Sequence variants of a minibinder against an EFTu/EF1A domain protein

The target was the translation elongation factor EFTu/EF1A C-terminal domain-containing protein from Chryseobacterium.

Target sequence: MKIKPNFTALLTYLPAKDGVKTTPVSSGYRSSIKFPFDLELYIGVQTFAETDLVFPGDTVTAEIALLKSDYVTGKIYEGLDFDFFEGENLIGHGVVTKVI

Starting minibinder sequence: SEEDDREIERAIRSLRRLVAYQRDEEDMKLFSIEDQVGMAIFALELIGSALRRLARSGSPFFERYFRELTELHEKFLEVGEDIARKAQ

A model of the two together, with the target as the first chain:
């Protein structure tokens, strides 16, 4: 059963370089999201309707589904900036474009 | 169906971009052997999925899509062979 998405976002993946993610991703990719209002990281599943692959350096619209969203969904709004990570590595930046 | 055609064409475009990405000499220096193998496996899986969709699609463009997908398949097999040879 697929997790219901919480919001859509415009994601900007950092360019490939040593120590930063160098491989493309497909729908279902899980990343850690850091919102500016919270010290806690949230696991967000990214789904891409417009492409099979997202490459480092790409900007892409994605639906984001948070695995544990109960306390954060009311704090998410259009224009909210966030960072996303693979492990400790920052791999991109996002901005919320629509709350679902 | 038109949806099947769109999905197959999208897969072909993504695969062509991946071929170019793997062949960029600067980008290849950034990839571990494990990353290169992973990208090749993903590409072969996407080709397989696209071929299965094509087989069920009834597309009037069947022969064109089949040729394009099999050409891409051969390119990723060549990449895989190169990786295996260098990994000795």
């Amino acid at each position: 059963m697929k997790i219901k998405p919480n919001f859509t976002a415009l994601l900007t993946y950092l360019p490939a370089k040593d120590g930063v993610k160098t491989t493309p991703v497909s729908s279902g990719y899980r990343s850690s999201i850091k919102f500016p209002f919270d010290l806690e990281l949230y696991i967000g599943v990214q789904t891409f309707a417009e492409t099979d692959l997202v490459f480092p350096g790409d900007t892409v619209t994605a639906e984001i589904a948070l695995l544990k969203s109960d306390y954060v969904t009311g704090k998410i709004y259009e224009g909210l900036d966030f960072d996303f990570f693979e492990g400790e590595n920052l791999i991109g930046h996002g901005v919320v474009t629509k709350v679902i | 169906s038109e949806e099947d055609d769109r999905e197959i064409e999208r897969a072909i475009r993504s695969l062509r971009r991946l071929v170019a990405y793997q062949r960029d000499e600067e980008d290849m220096k950034l990839f571990s052997i494990e990353d290169q193998v992973g990208m090749a496996i993903f590409a072969l899986e996407l080709i397989g999925s696209a071929l299965r969709r094509l087989a069920r699609s009834g597309s009037p463009f069947f022969e064109r899509y089949f040729r394009e997908l099999t050409e891409l398949h051969e390119k990723f097999l060549e990449v895989g062979e190169d990786i295996a040879r260098k990994a000795q």

All structures and all effects of mutations described here were computed, not measured.

The first candidate carried F31Y, in a binder loop where the phenylalanine rested against target T22. The prediction made it a winner for binding, by a large margin over the starting design. The tyrosine lay against target K21 and T23 and formed a hydrogen bond to the backbone of T22. The added hydroxyl probably explained the gain, since it let an aromatic side chain also pair with a polar group in the target loop. This candidate became the current lead.

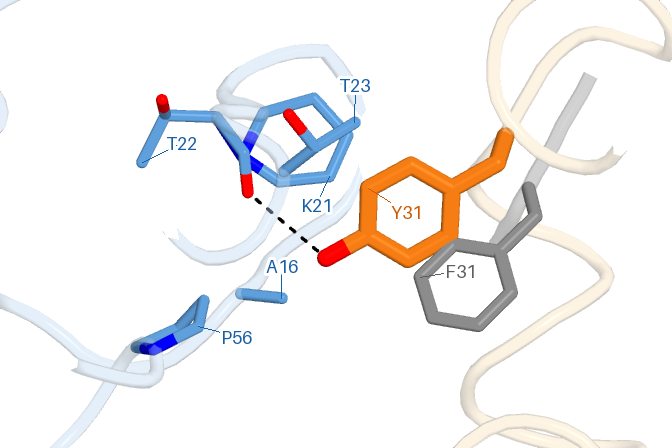
F31Y is shown with the old side chain in gray, the new one in orange, and target A16, K21, T22, T23 and P56 in blue. Each close-up shows one of several predicted models, with close polar atoms joined by dashes; only those that persist from model to model count as bonds in the text.

The next mutation, D27L, replaced an aspartate in the binder's second helix that had no lasting contact with the target. It was classed as affinity-enhancing in the prediction. The leucine only grazed target A16, so direct contact explained little. Removing a negative charge near the loop bearing target D18 may have helped, as may leucine's greater preference for helices. D27L joined F31Y in the current lead.

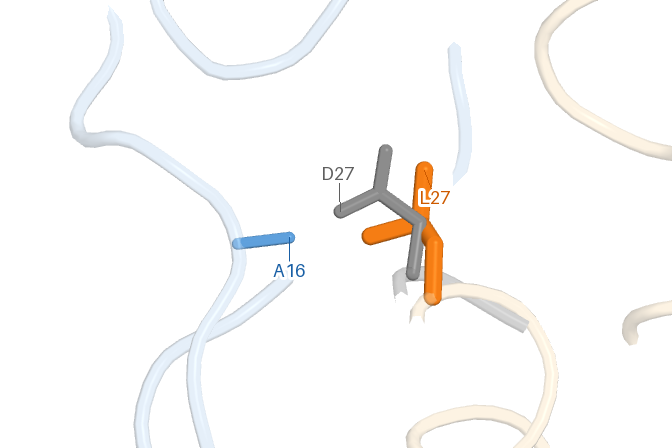
D27L is shown beside target A16.

The third candidate carried R17L in the first helix, where the arginine lay against target F55 and formed a salt bridge with D58 on a target strand. This binder was a far weaker predicted hit than the current lead and was set aside. It could not be placed reliably on the target. Leucine is shorter than arginine and uncharged, so loss of the salt bridge was a likely cause.

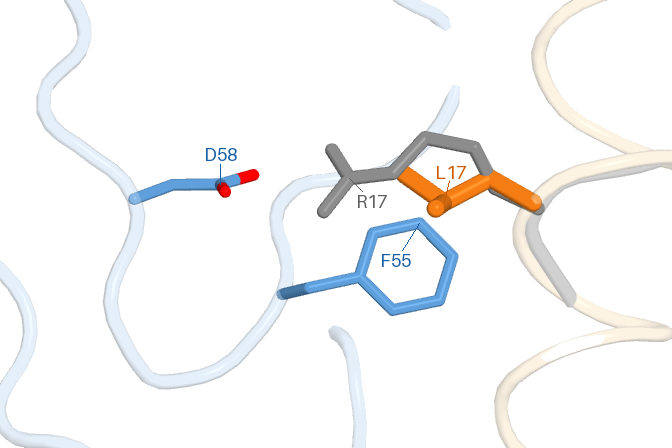
R17L is laid onto the earlier design's pose, with target F55 and D58.

R17M exchanged the same arginine, the partner of target F55 and D58, for a long, flexible, neutral side chain. It was a loser for predicted binding by a wide margin. Methionine still touched F55, but the salt bridge was gone, and binder S14 lost its contact with target L53. Covering the aromatic ring was apparently not enough without a positive charge for D58, and the current lead kept R17.

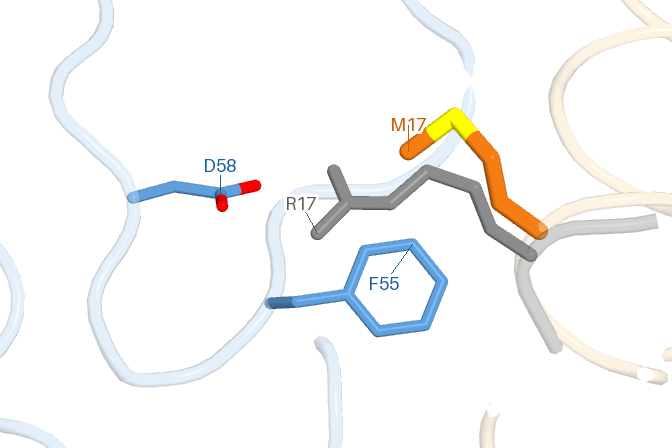
R17M is shown with target F55 and D58.

The fifth candidate combined Y21F and Y31N. Binder Y21, in the first helix, rested on target P24 and F55, while Y31 lay along target K21, T22 and T23 and bonded to the T22 backbone. The pair was computed to be strongly affinity-reducing and was dropped. F21 kept both contacts. N31 touched T22 and hydrogen-bonded to it, but no longer reached K21 or T23. Elsewhere, binder L30 gained a contact with T22, and binder M39 lost one with T23. Removing the ring at position 31 seemed the likelier cause, although neither mutation was tested alone.

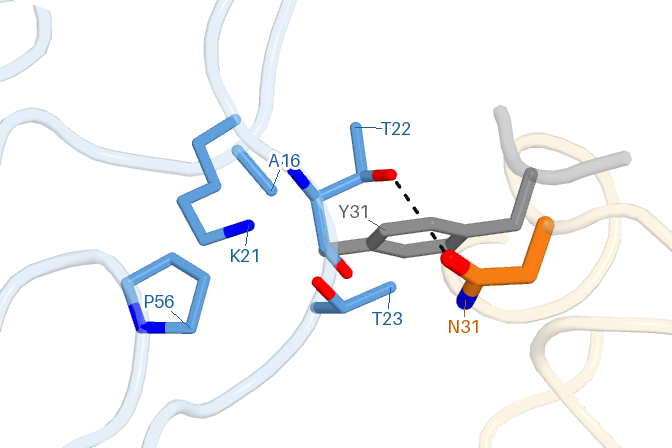
Y31N is shown with target A16, K21, T22, T23 and P56.

S14H altered a serine in the first helix that hydrogen-bonded to target T51 and the backbone of D52, and also touched L53. In the prediction, this binder was a much weaker hit than the current lead, which stayed as it was. No dependable bound arrangement emerged. Serine can bring its hydroxyl close to a neighboring backbone, and a histidine ring probably could not fit the same space or reproduce those bonds.

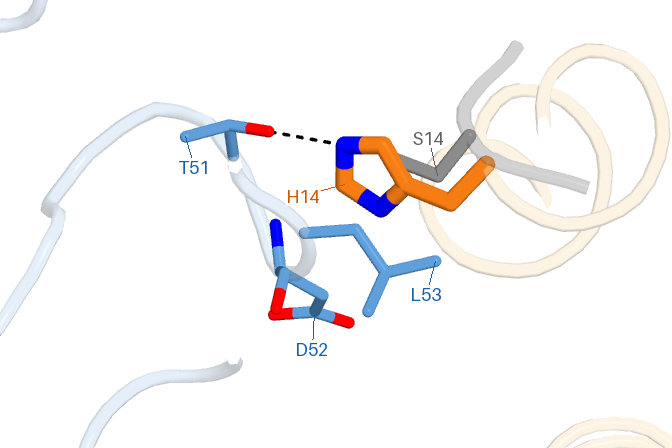
S14H is shown with target T51, D52 and L53.

One helical turn away, R10Y replaced an arginine that bonded to the backbone of target A49, lay along E50, T51 and D52, and formed a salt bridge with D52. The mutation was judged neutral for predicted binding and was not adopted. Tyrosine kept only the contact with E50, while binder S14 gained a hydrogen bond to the backbone of target L53. That bond may have offset the losses, or the arginine's interactions may have been worth less than they appeared.

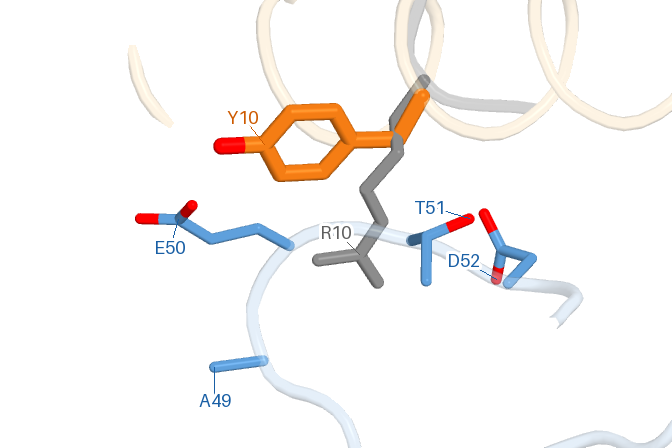
R10Y is shown with target A49, E50, T51 and D52.

The eighth candidate, R17W, put a large aromatic group in place of the arginine that met target F55 and D58. The prediction marked it as sharply affinity-reducing, and it was discarded. The complex had no well-defined geometry from which to read new contacts. Tryptophan could in principle stack against F55, but it offered no charge to D58, and its bulk may have been an added burden.

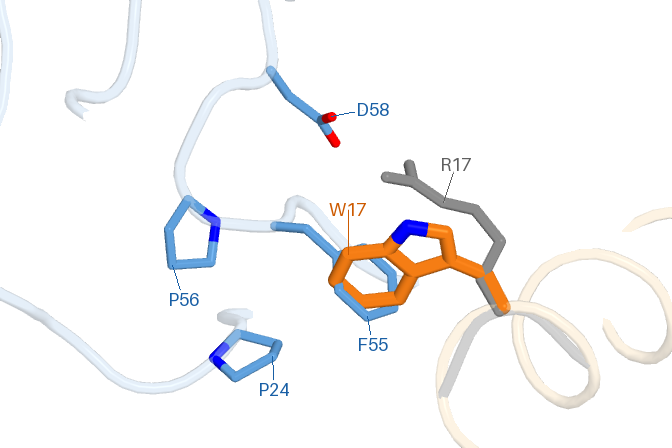
R17W is laid onto the earlier design's pose, with target P24, F55, P56 and D58.

L30P and L46K came together in the ninth candidate. Binder L30, in the second helix, touched target A16, K17 and D18 and used its backbone to hydrogen-bond with K21. Binder L46, in the third helix, rested against target D52. The double mutant was a weaker predicted hit than the current lead, and neither mutation was kept. P30 touched only K21, while K46 stayed against D52 and formed a salt bridge with it. Binder D35 also gained a salt bridge with target K21, but the backbone of binder A11 lost its bond to D52. Proline may have distorted its helix, or lysine may have drawn D52 away from A11. The two effects could not be separated, but the new salt bridges evidently did not make up for the losses.

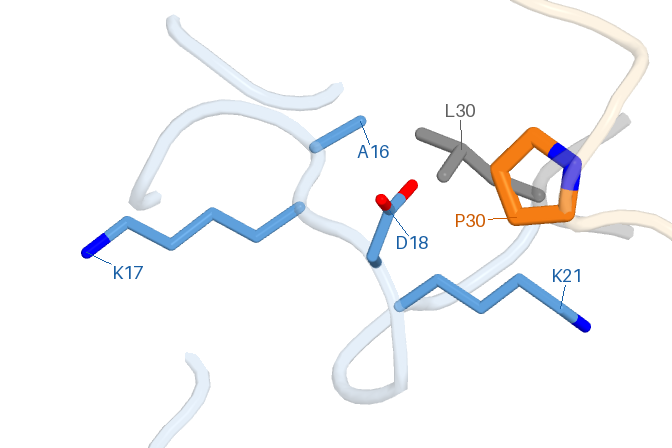
L30P is shown with target A16, K17, D18 and K21.

Y21W enlarged the aromatic residue of the first helix that sat on target P24 and F55. It came out neutral for modelled binding, so the tyrosine stayed. Tryptophan preserved both contacts and also reached target A16 and P56. The site appeared to have room for a larger ring, but tyrosine may already have covered the most useful part of this nonpolar surface.

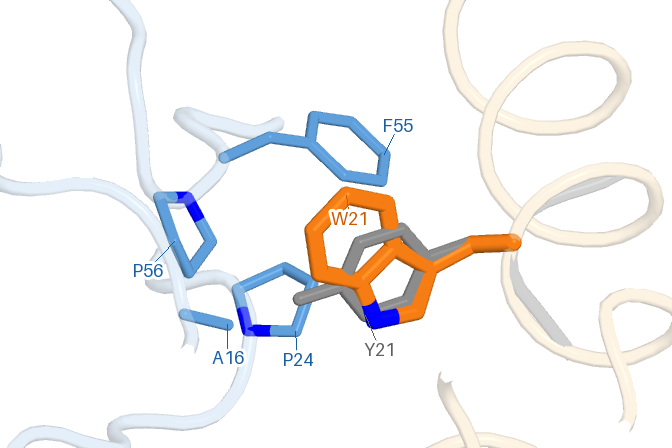
Y21W is shown with target A16, P24, F55 and P56.

S14R introduced a long, positive side chain at the serine that engaged target T51, D52 and L53. Its computed effect was strongly affinity-reducing, and it was rejected. The binder found no reliable position on the target. Although the acidic D52 lay nearby, arginine, like histidine, was probably too large for a place where the helix approached the target loop so closely.

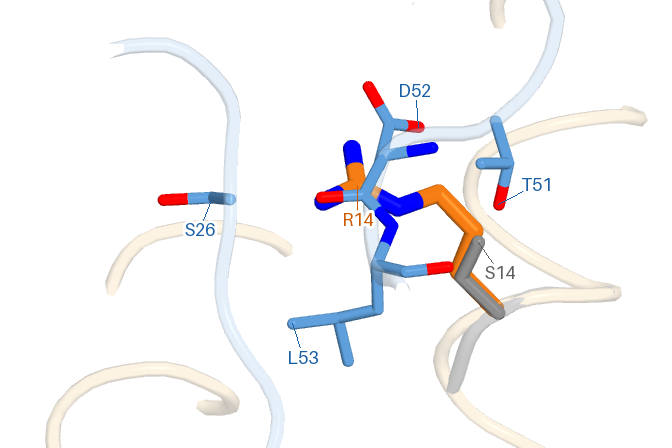
S14R is laid onto the earlier design's pose, with target S26, T51, D52 and L53.

The twelfth candidate carried M39Y in the third helix, where methionine nestled against target T23 and P24. It was predicted to be a far weaker hit than the current lead and went no further. Its placement was too uncertain to assign contacts. Methionine can bend to follow a surface, whereas the rigid tyrosine ring may have held the helix away from the target.

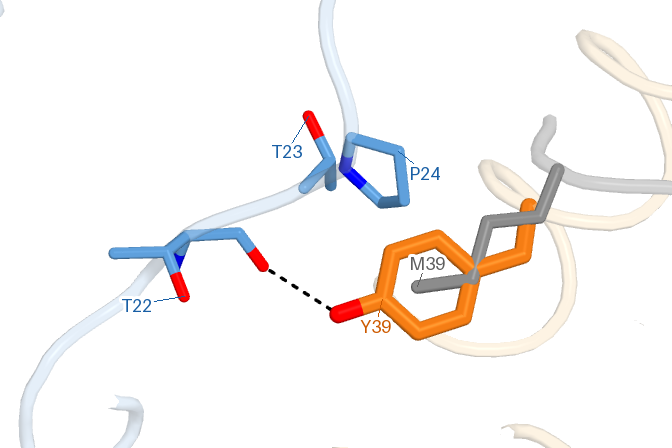
M39Y is shown with target T22, T23 and P24.

The next candidate paired R10K with F42M. Binder R10 ran along target A49 to D52, with a hydrogen bond at one end and a salt bridge at the other, and binder F42, in the third helix, touched target S26 and L53. Together the mutations were a winner for predicted binding. K10 retained the bond to the A49 backbone and the contacts with E50 and T51, but gave up D52. M42 lay against target P24 and L53. In addition, binder S14 bonded to the L53 backbone and binder L46 reached L53, while binder Y31 lost contact with target K21. A closer fit around L53 was a plausible explanation, though neither mutation could be credited alone. Both entered the current lead.

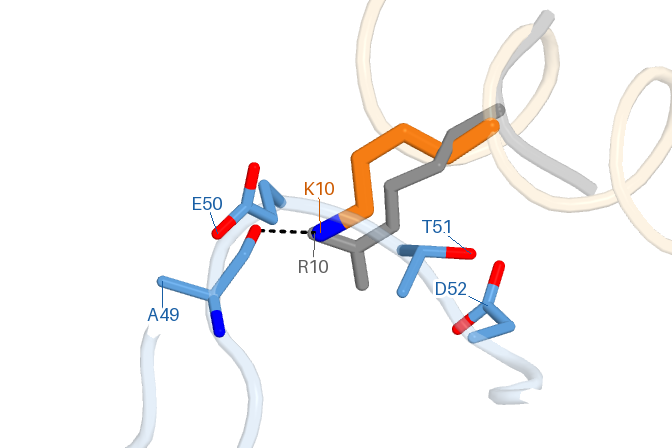
R10K is shown with target A49, E50, T51 and D52.

A11S added a hydroxyl to a residue of the first helix whose backbone hydrogen-bonded to target D52. The prediction classed it as affinity-neutral, and alanine was retained. Serine kept the backbone bond and made another to D52 through its side chain, while binder K10 lost contact with target T51. A new hydrogen bond often just replaces one to water, which may explain the lack of benefit.

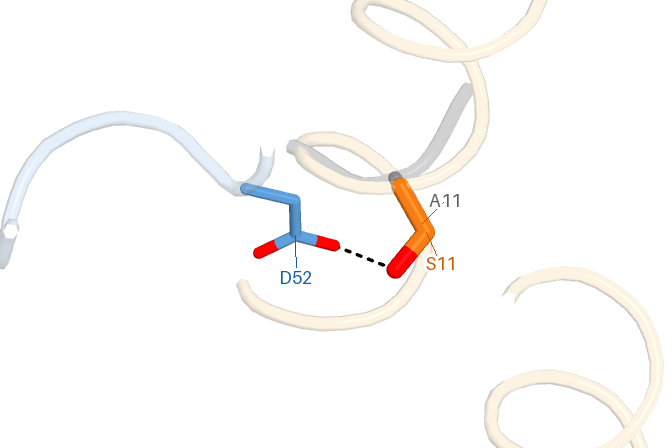
A11S is shown beside target D52.

R17Y placed a ring with a polar tip where arginine contacted target F55 and paired with D58. This binder was a weaker hit than the current lead in the prediction and was not kept. Tyrosine rested on F55 but made no salt bridge. The penalty was milder than for leucine, methionine or tryptophan, although those were compared with an earlier lead. All four results suggested that the charge pairing with D58 mattered.

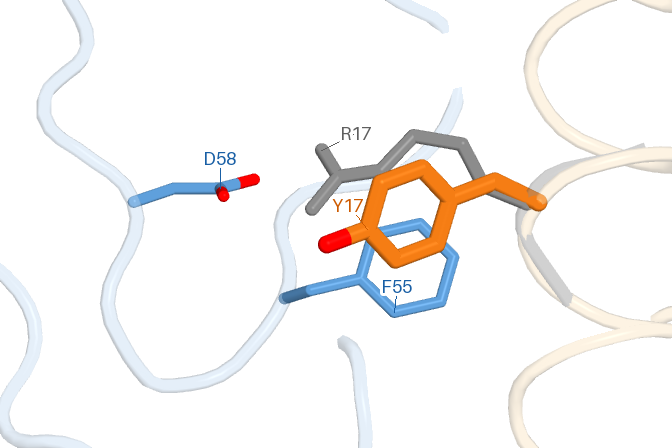
R17Y is shown with target F55 and D58.

F61N changed a phenylalanine in a binder loop that had no persistent contact with the target. It was neutral for predicted binding and was left out. Asparagine did not engage the target either, so even this large change in chemistry probably left the interface undisturbed.

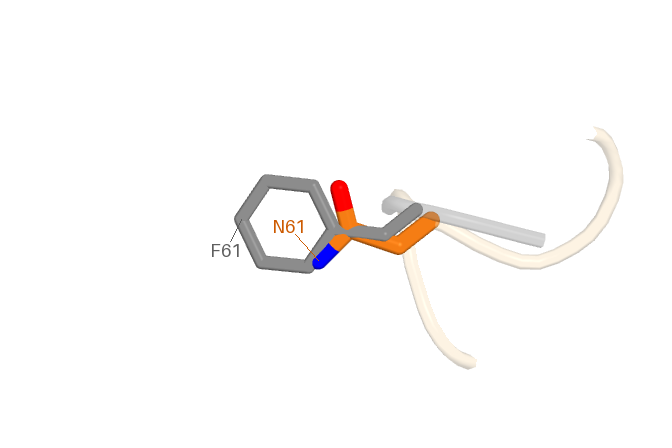
F61N is shown with no target residue close enough to be drawn.

T70S removed a methyl group from a threonine in the fourth helix, which had no regular partner on the target. It was computed to be affinity-neutral, and the current lead was unchanged. Serine likewise formed no lasting contact, consistent with a conservative mutation outside the binding surface.

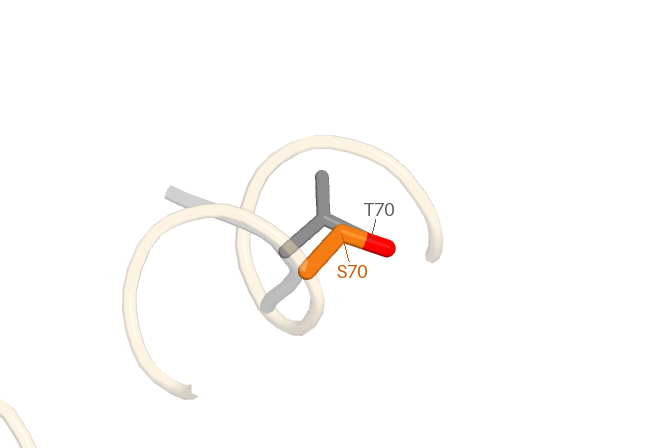
T70S is shown with no target residue near enough to appear.

The best design overall was the thirteenth candidate, which carried R10K, D27L, F31Y and F42M. Its predicted binding was far better than that of the starting design, and its interface was modelled with confidence.

Final minibinder sequence: SEEDDREIEKAIRSLRRLVAYQRDEELMKLYSIEDQVGMAIMALELIGSALRRLARSGSPFFERYFRELTELHEKFLEVGEDIARKAQ

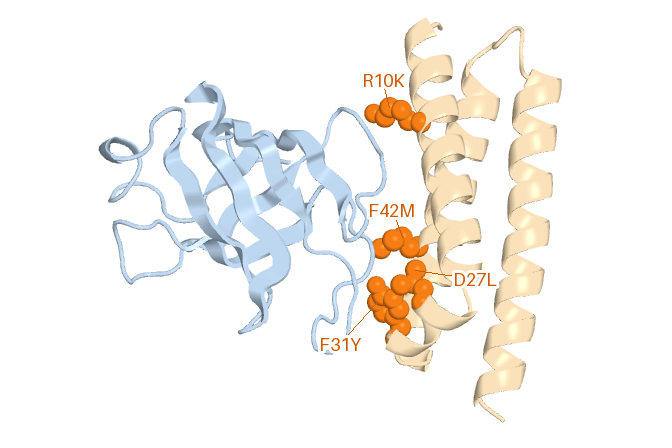
The whole final complex is shown with the target in pale blue, the binder in pale orange, and the side chains that differ from the start as orange spheres.

Taken together, the predictions favored a binder whose first helix followed the target from A49 to D58 with closely fitted polar groups. They preferred arginine at binder position 17, to lie on F55 and pair with D58, and a small hydrogen-bonding serine at position 14. Position 10 was more tolerant and did not appear to need a salt bridge. Nonpolar contact centered on target P24, L53 and F55, which were covered by binder L18, an aromatic residue at position 21, flexible methionines at 39 and 42, and L46. Along the target loop from A16 to T23, the favored design had tyrosine at position 31, supplying both a ring and a hydrogen bond, and leucine in place of aspartate at 27. It also kept L30, although positions 30, 42 and 46 were varied only in double mutants and L18 was never varied.

The predictions disfavored neutral replacements for R17, bulky residues at position 14 and tyrosine at 39, as well as the combinations of Y21F with Y31N and L30P with L46K. Extra contacts at positions 11 and 21 brought no predicted gain, so keeping the existing fit and the charge pairing with target D58 appeared to matter more than adding interactions.